# Designing a three-helix minibinder against a phage tail assembly chaperone-like protein

The chemical problem here is a mixed surface. The target is a phage tail assembly chaperone-like domain-containing protein from Sphingopyxis, and the site offers greasy aromatic side chains right beside exposed backbone and charged groups. A binder has to bury the first without leaving the others unsatisfied. Structures and binding outcomes alike are computed here, not measured, so experiments may tell a different story, and whether any of these designs truly binds is unknown.

Target sequence: MDQYFSPSTGGFYNETIHGPRQIAEPLSEKQIKAGRTPRYVANSETKIPLDAVAVSQAEWARLMEAQEKGQQIVVEAGRAKAVDPDPLAPADQLAIIRTRRNRLLAATDVMLAVPDYPISAEQREELIAWRAALRDLTATIDQAAPLDSVEWPARPSWLGERGELL

Starting binder sequence: MEEEVSKEELYEFYEKVNKINQRAIELGIQDRRLLRSIRFLYRFLFKESDDEKKFRKAQRKLAELIRAL

Structure prediction before any mutation:
Amino acid sequence: MDQYFSPSTGGFYNETIHGPRQIAEPLSEKQIKAGRTPRYVANSETKIPLDAVAVSQAEWARLMEAQEKGQQIVVEAGRAKAVDPDPLAPADQLAIIRTRRNRLLAATDVMLAVPDYPISAEQREELIAWRAALRDLTATIDQAAPLDSVEWPARPSWLGERGELL
Amino acid sequence: MEEEVSKEELYEFYEKVNKINQRAIELGIQDRRLLRSIRFLYRFLFKESDDEKKFRKAQRKLAELIRAL
């Protein structure tokens, strides 16, 4: 089943779920008996963006793998392809760093806010130190290259990458 | 056997996957685990959208992604 990729949304769509892009004009019984075939017209009810292009299953697999490696999907000459993204401005890089830091702090707040949360005293000490290092992340960042210079503190071994208790 | 997932449920799930993918792109997410989870959700939608057991697994993955992003 073919998918559609929209460069304006960055998303994938398909006709089964989002509605076909074209529909047959209804034929009258008289037109059918005369042997007419339907004319296809645009479907105004489709949820597939107008700028979307068809993507085969093989193309989709390649595009998804490229996106996983950090490429972005664009449309050129009516075809989806993977390209290297433009470098992010330093301010956008800082925003990414702060967003990840804030989510790690938020995910672990409960472990310190609940007095009997099921972590050991040693784990609690490790968590406090790790969170302090997270709050201080920006102190050593090179303003010209935040993502390349940020030094993420070593996560305690009993925490997952999203801050969940393992 | 198991009941099929309704078309309306698939539409809403698909739209959430598109939104989370767009959000990951806008934030410049480079975390390979997060990107593979998005790929898994699209693969489910592309390949096996009518299996209720797989749909519940995909829903759990989507919830994890929403919390991560």

On the target, F12, W60 and M64 form the greasy part, with I17 and H18 nearby. G10 and F12 present backbone, E68 is acidic, and R103 and R162 are basic. The binder's first two helices do most of the contacting, and its third helix and tail reach R103. Each mutant below is made from the parent, meaning the best design up to that point, which at first is the starting binder.

1. Here's what E15A plus R23E does to this binder: it lowers predicted affinity, so the parent stays. Both positions are on the first helix. E15 hydrogen-bonds to target H18, while R23 sits near target R103, a like charge. In the mutant neither A15 nor E23 holds a steady contact, though binder Y14 gains a hydrogen bond to target N14. An acid near R103 sounds sensible, but no salt bridge forms, and the contacts don't show which replacement costs more.

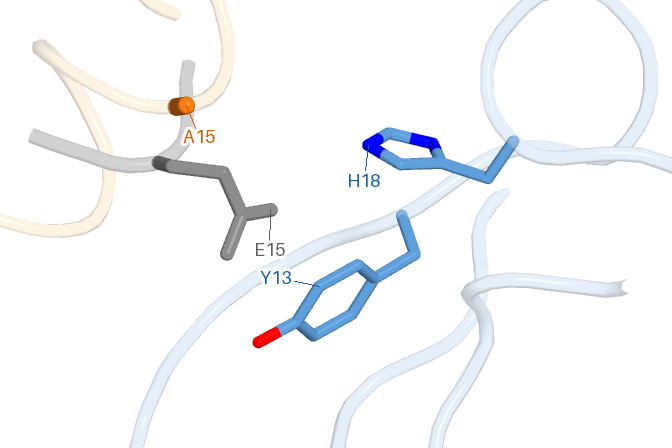
Close-up of E15A, with the old side chain gray, the new one orange and target residues Y13 and H18 blue. Here and below, any dashes link polar atoms that lie close in one sampled model; a bond that most other predictions lack is treated as absent in the text.

2. The complex formed by the target and the binder bearing R39K and Y42A is likely much looser than with the parent, which is kept. Both residues are on the second helix. R39 packs against target M64 and forms a salt bridge with E68; Y42 lies against F12, W60 and M64. The model settles on no reliable interface for the mutant. Alanine is too small to replace an aromatic ring among three greasy neighbors, which may be much of the trouble, but R39K changes too and could share the blame.

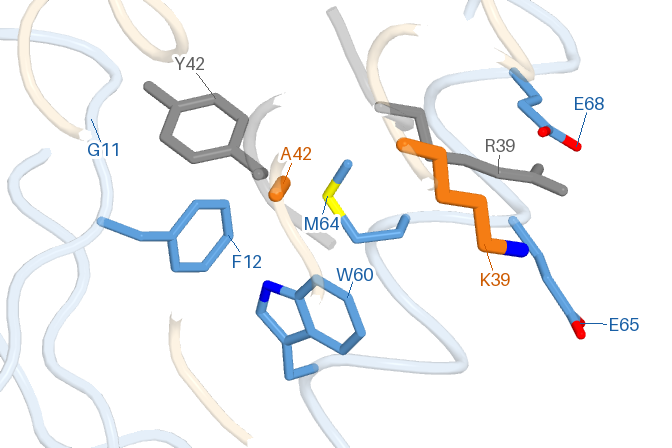
Close-up of R39K and Y42A, with target residues G11, F12, W60, M64, E65 and E68.

3. Versus the parent, Y14Q with E64L is predicted to bind worse, and it is not carried forward. Y14, on the first helix, hydrogen-bonds to target Q3 and packs on F12, Y13, I17 and H18. Q14 instead hydrogen-bonds to the backbone of F12 and packs only on H18. E64, on the third helix, has no steady target contact before or after replacement. Suspicion therefore falls on position 14, where glutamine probably covers less greasy surface than tyrosine, although the pairing leaves some doubt.

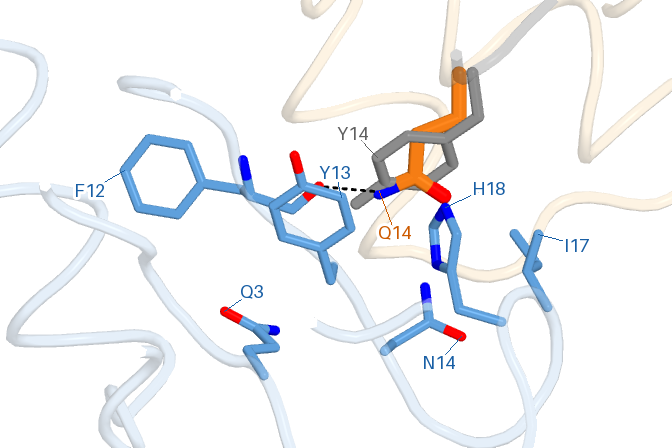
Close-up of Y14Q, with target residues Q3, F12, Y13, N14, I17 and H18.

4. The E15R, R43F variant of this binder is predicted to be a far weaker binder than the parent, so nothing changes. E15 on the first helix hydrogen-bonds to target H18, and R43 on the second packs on W60. Phenylalanine might be expected to suit a tryptophan, yet the mutant yields no interface the model trusts. Without one, the contacts can't explain the drop or divide it between the two replacements.

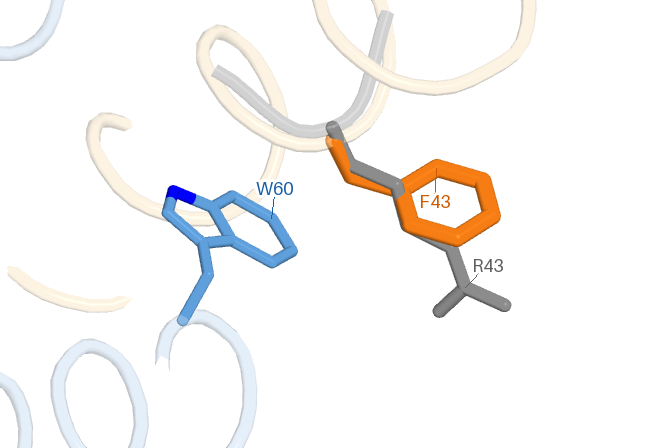
Close-up of R43F, with target residue W60.

5. The way I see it, N18L together with R33D is a large loss for predicted binding, and the parent remains. N18, on the first helix, packs on target G11 and hydrogen-bonds to the backbone of F12. R33, on the second, sits near R162, a like charge. No dependable placement emerges for the mutant. Leucine's side chain can't hydrogen-bond, so F12's backbone probably loses its partner. R33D prevents a clean verdict.

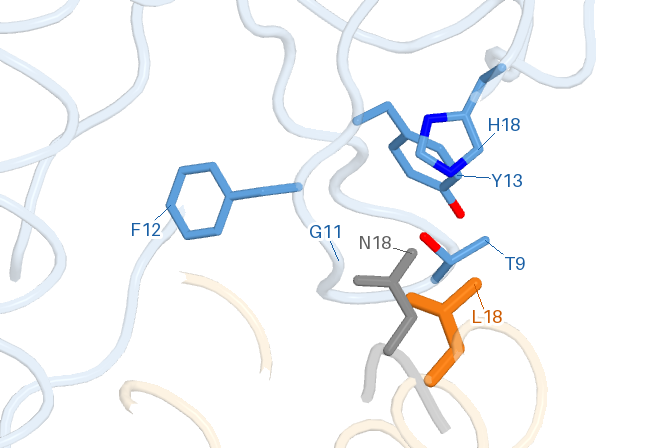
Close-up of N18L, with target residues T9, G11, F12, Y13 and H18.

6. Here's what Q22K plus R43E does to this binder: it raises predicted affinity, and the mutant becomes the new parent. Position 22 is on the first helix, at the edge of the site, where glutamine and lysine alike only graze target S8 and T9. On the second helix, E43 packs on W60 just as R43 did. Y14 also gains a hydrogen bond to target N14. The local contacts hardly move, so they don't account for the gain, which belongs to the pair.

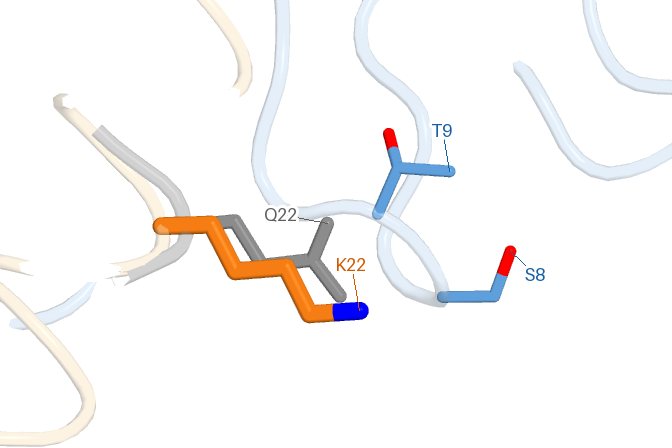
Close-up of Q22K, with target residues S8 and T9.

7. The complex formed by the target and the binder bearing E15K and F46M is likely tighter than with the parent, so both replacements are adopted. On the first helix, E15's hydrogen bond to H18 disappears and K15 finds no steady partner. On the second, F46 packs on target M1, Q3, Q57 and W60; M46 keeps all but M1. Y14 also loses its hydrogen bond to N14. Fewer contacts but better predicted binding is a result the contacts don't explain. It does suggest that E15's link to H18 is dispensable in this setting.

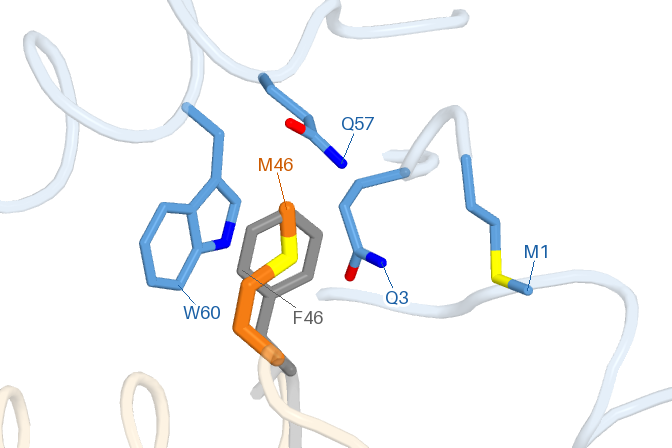
Close-up of F46M, with target residues M1, Q3, Q57 and W60.

8. Versus the parent, G28Q with L35A is predicted to bind worse, and it goes no further. G28, in the loop between the first two helices, only brushes target L88, whereas Q28 packs on it. On the second helix, both L35 and A35 pack on E68. Elsewhere, Y14 regains N14 and E48 picks up T16, but Q30 loses its hydrogen bond to the backbone of G70 and R36 loses both its packing and its salt bridge with E68. Losing that charge pairing is a plausible cost.

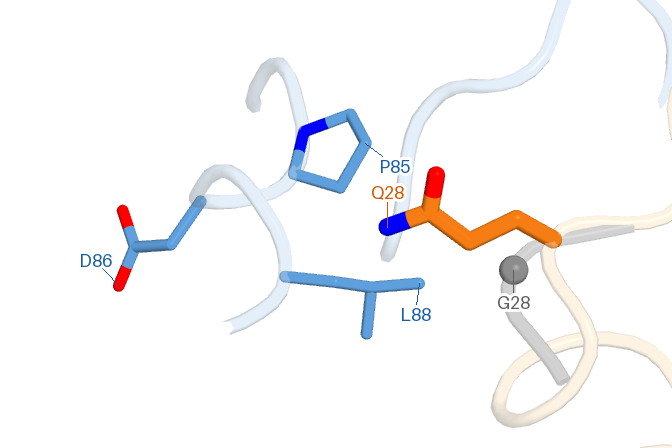
Close-up of G28Q, with target residues P85, D86 and L88.

9. The N18Q, K22P variant of this binder is predicted to be a far weaker binder than the parent, which is retained. Both positions are on the first helix: N18 packs on target G11 and hydrogen-bonds to the backbone of F12, and K22 skims S8 and T9. The model can't place the mutant with any assurance. Proline tends to disrupt helices, so K22P may do much of the harm, and this mutant says little about glutamine at 18.

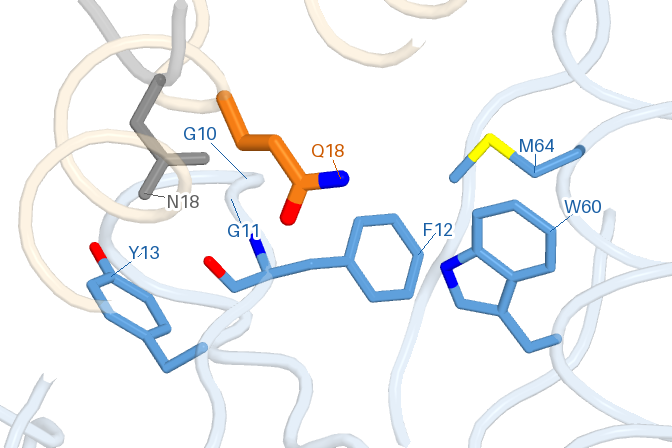
N18Q laid onto the earlier design's pose, with target residues G10, G11, F12, Y13, W60 and M64.

10. The way I see it, N21L together with G28Q is a large loss for predicted binding, and the parent holds. N21, on the first helix, hydrogen-bonds to the backbone of target G10 and to Q67. L21 packs on F12 instead, while Q28 in the loop packs on L88. Y14 regains N14 and I25 reaches Q67, but L10 and Y11 both come off I17, Q30 loses G70, and D31 ends up near E161, a like charge. Leucine can't replace N21's two hydrogen bonds, a likely part of the cost.

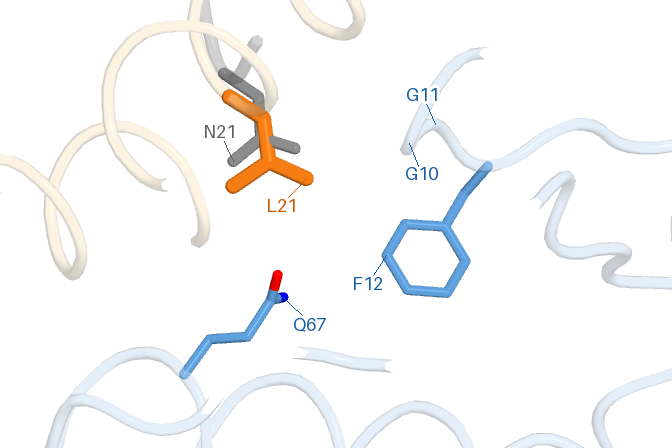
Close-up of N21L, with target residues G10, G11, F12 and Q67.

11. Here's what L35F plus L69V does to this binder: it lowers predicted affinity, so the parent is unchanged. On the second helix, F35 packs on target Q67 as well as E68, which L35 already touched. At the tail, V69 keeps the hydrogen bond that L69's backbone makes to R103. Y42 regains W60, but L10 loses I17, and N21 and Q30 lose their hydrogen bonds to the backbones of G10 and G70. The bulkier ring may gain local contact at the expense of the wider fit.

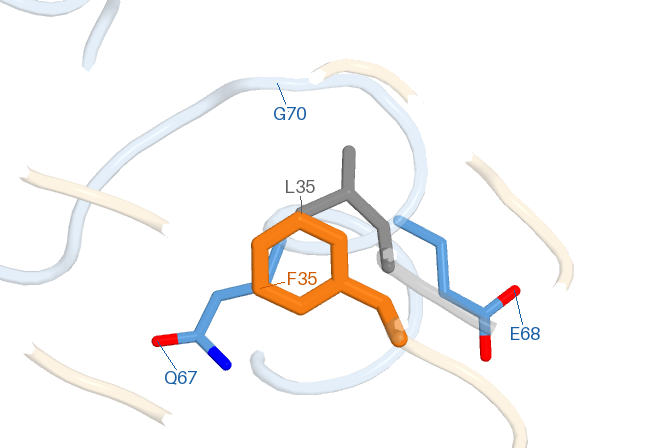
Close-up of L35F, with target residues Q67, E68 and G70.

12. The complex formed by the target and the binder bearing Y14I and A68N is likely much looser than with the parent, which carries on. Y14, on the first helix, hydrogen-bonds to target Q3 and packs on F12, Y13, I17 and H18; A68, on the third, only grazes R103 and R162. No convincing interface is modelled for the mutant. Isoleucine is greasy but has neither the ring nor the hydroxyl, which probably matters, though A68N is not cleared.

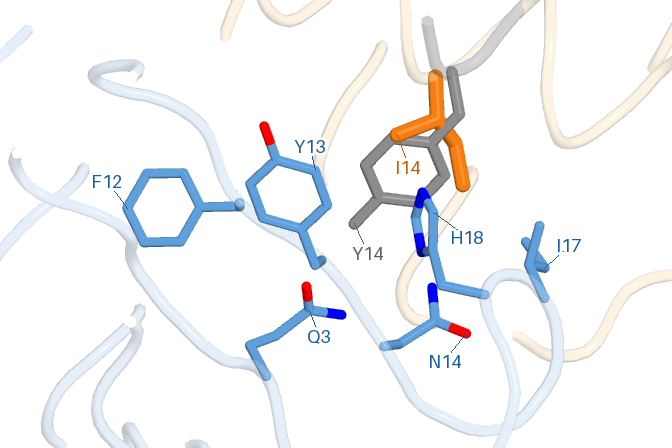
Close-up of Y14I, with target residues Q3, F12, Y13, N14, I17 and H18.

13. Versus the parent, R23T with Q30D is predicted to bind far worse, and it is dropped. R23, on the first helix, lies near target R103. Q30, in the loop before the second helix, packs on G70 and hydrogen-bonds to its backbone. The mutant's interface can't be modelled reliably. Aspartate brings a negative charge that may be unwelcome at 30, but R23T could be equally responsible.

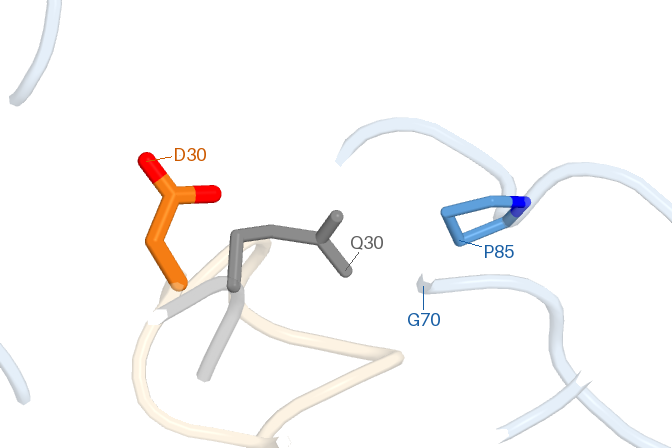
Q30D laid onto the earlier design's pose, with target residues G70 and P85.

14. The R36K, E43K variant of this binder is predicted to be a far weaker binder than the parent, which keeps its place. Both positions are on the second helix. R36 packs on target E68 and forms a salt bridge with it; K36 keeps only the packing. E43 packs on W60, while K43 scarcely meets it. Q30 also loses G70. The missing salt bridge is a reasonable suspect, with the weakened W60 contact as another.

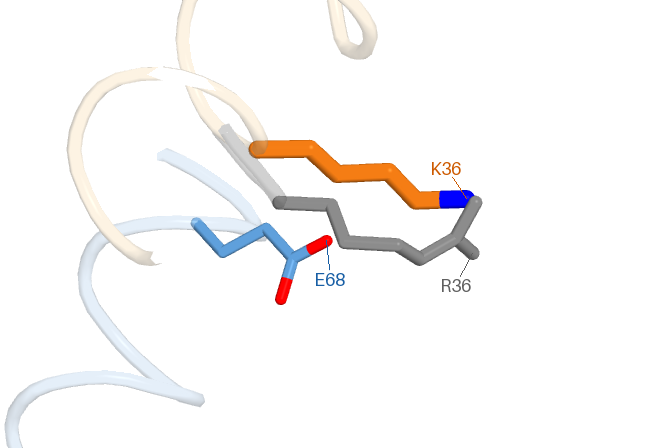
Close-up of R36K, with target residue E68.

15. The way I see it, Q30N together with I66V is a non-event for predicted binding, and the parent is kept. In the loop, N30 loses both the packing on target G70 and the hydrogen bond to its backbone, probably because its side chain is shorter. On the third helix, I66's faint touch on R103 vanishes with valine. Losing these contacts seems to cost little, at least in this pair.

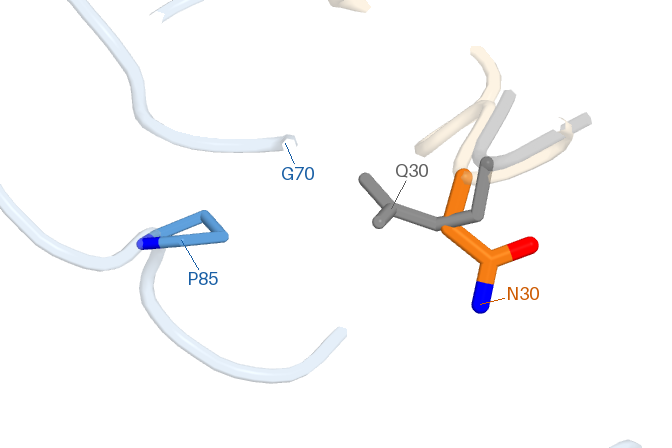
Close-up of Q30N, with target residues G70 and P85.

16. Here's what K22Q plus L35K does to this binder: it lowers predicted affinity sharply, so the parent stands. On the first helix, Q22 grazes target S8 and T9 as K22 did. On the second, K35 still packs on E68, but R39 no longer does, and Q30 loses G70. Y14's regained hydrogen bond to N14 doesn't compensate. A third positive charge near E68, alongside R36 and R39, may bring more repulsion than benefit.

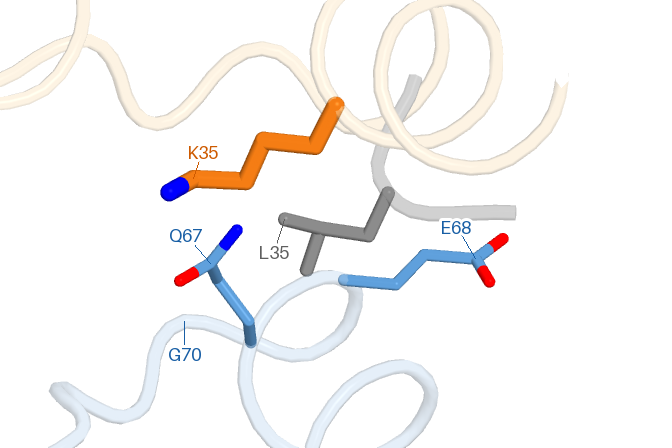
Close-up of L35K, with target residues Q67, E68 and G70.

The best design overall is therefore the mutant from paragraph 7. It differs from the starting binder by E15K, Q22K, R43E and F46M, and is predicted to bind far more tightly.

Final binder sequence: MEEEVSKEELYEFYKKVNKINKRAIELGIQDRRLLRSIRFLYEFLMKESDDEKKFRKAQRKLAELIRAL

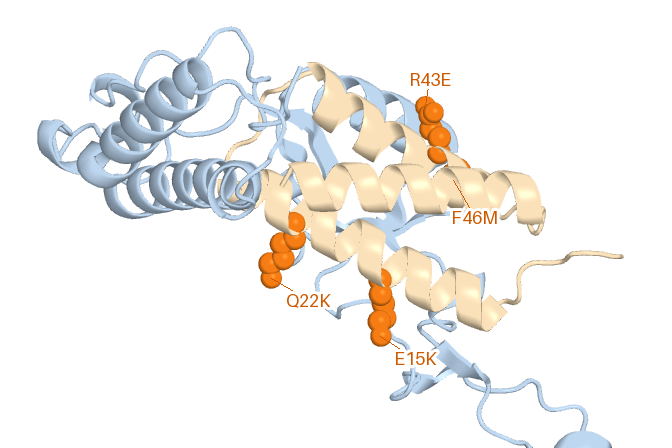
The whole final complex, with the target pale blue, the binder pale orange and the side chains that differ from the start shown as orange spheres.

What this target wants, as far as the predictions go, is a binder that covers its greasy patch while still serving its polar edges. On the first helix, they favor tyrosine at 14, since both a polar and a greasy substitute fare worse. They also favor asparagine at 18 and 21, facing the backbones of F12 and G10, though every mutant there carried a second replacement.

On the second helix, they favor an aromatic at 42 against F12 and M64, and arginines at 36 and 39 to pair with E68; these too were tested only in pairs. Leucine at 35 looks best left alone, as smaller, bulkier and charged replacements all came with losses. Methionine at 46 and glutamate at 43 both belong to improved designs, while phenylalanine or lysine at 43 appeared only in much weaker ones.

Some contacts look negotiable. E15's hydrogen bond to H18 can go when lysine arrives with F46M, and Q30's hold on G70 can go when asparagine arrives with I66V. The predictions advise against proline within the first helix and give no support to filling the loop at G28, though neither was tested alone. The most useful next mutants would be single replacements at 15, 43 and 46, to learn where the predicted gains come from.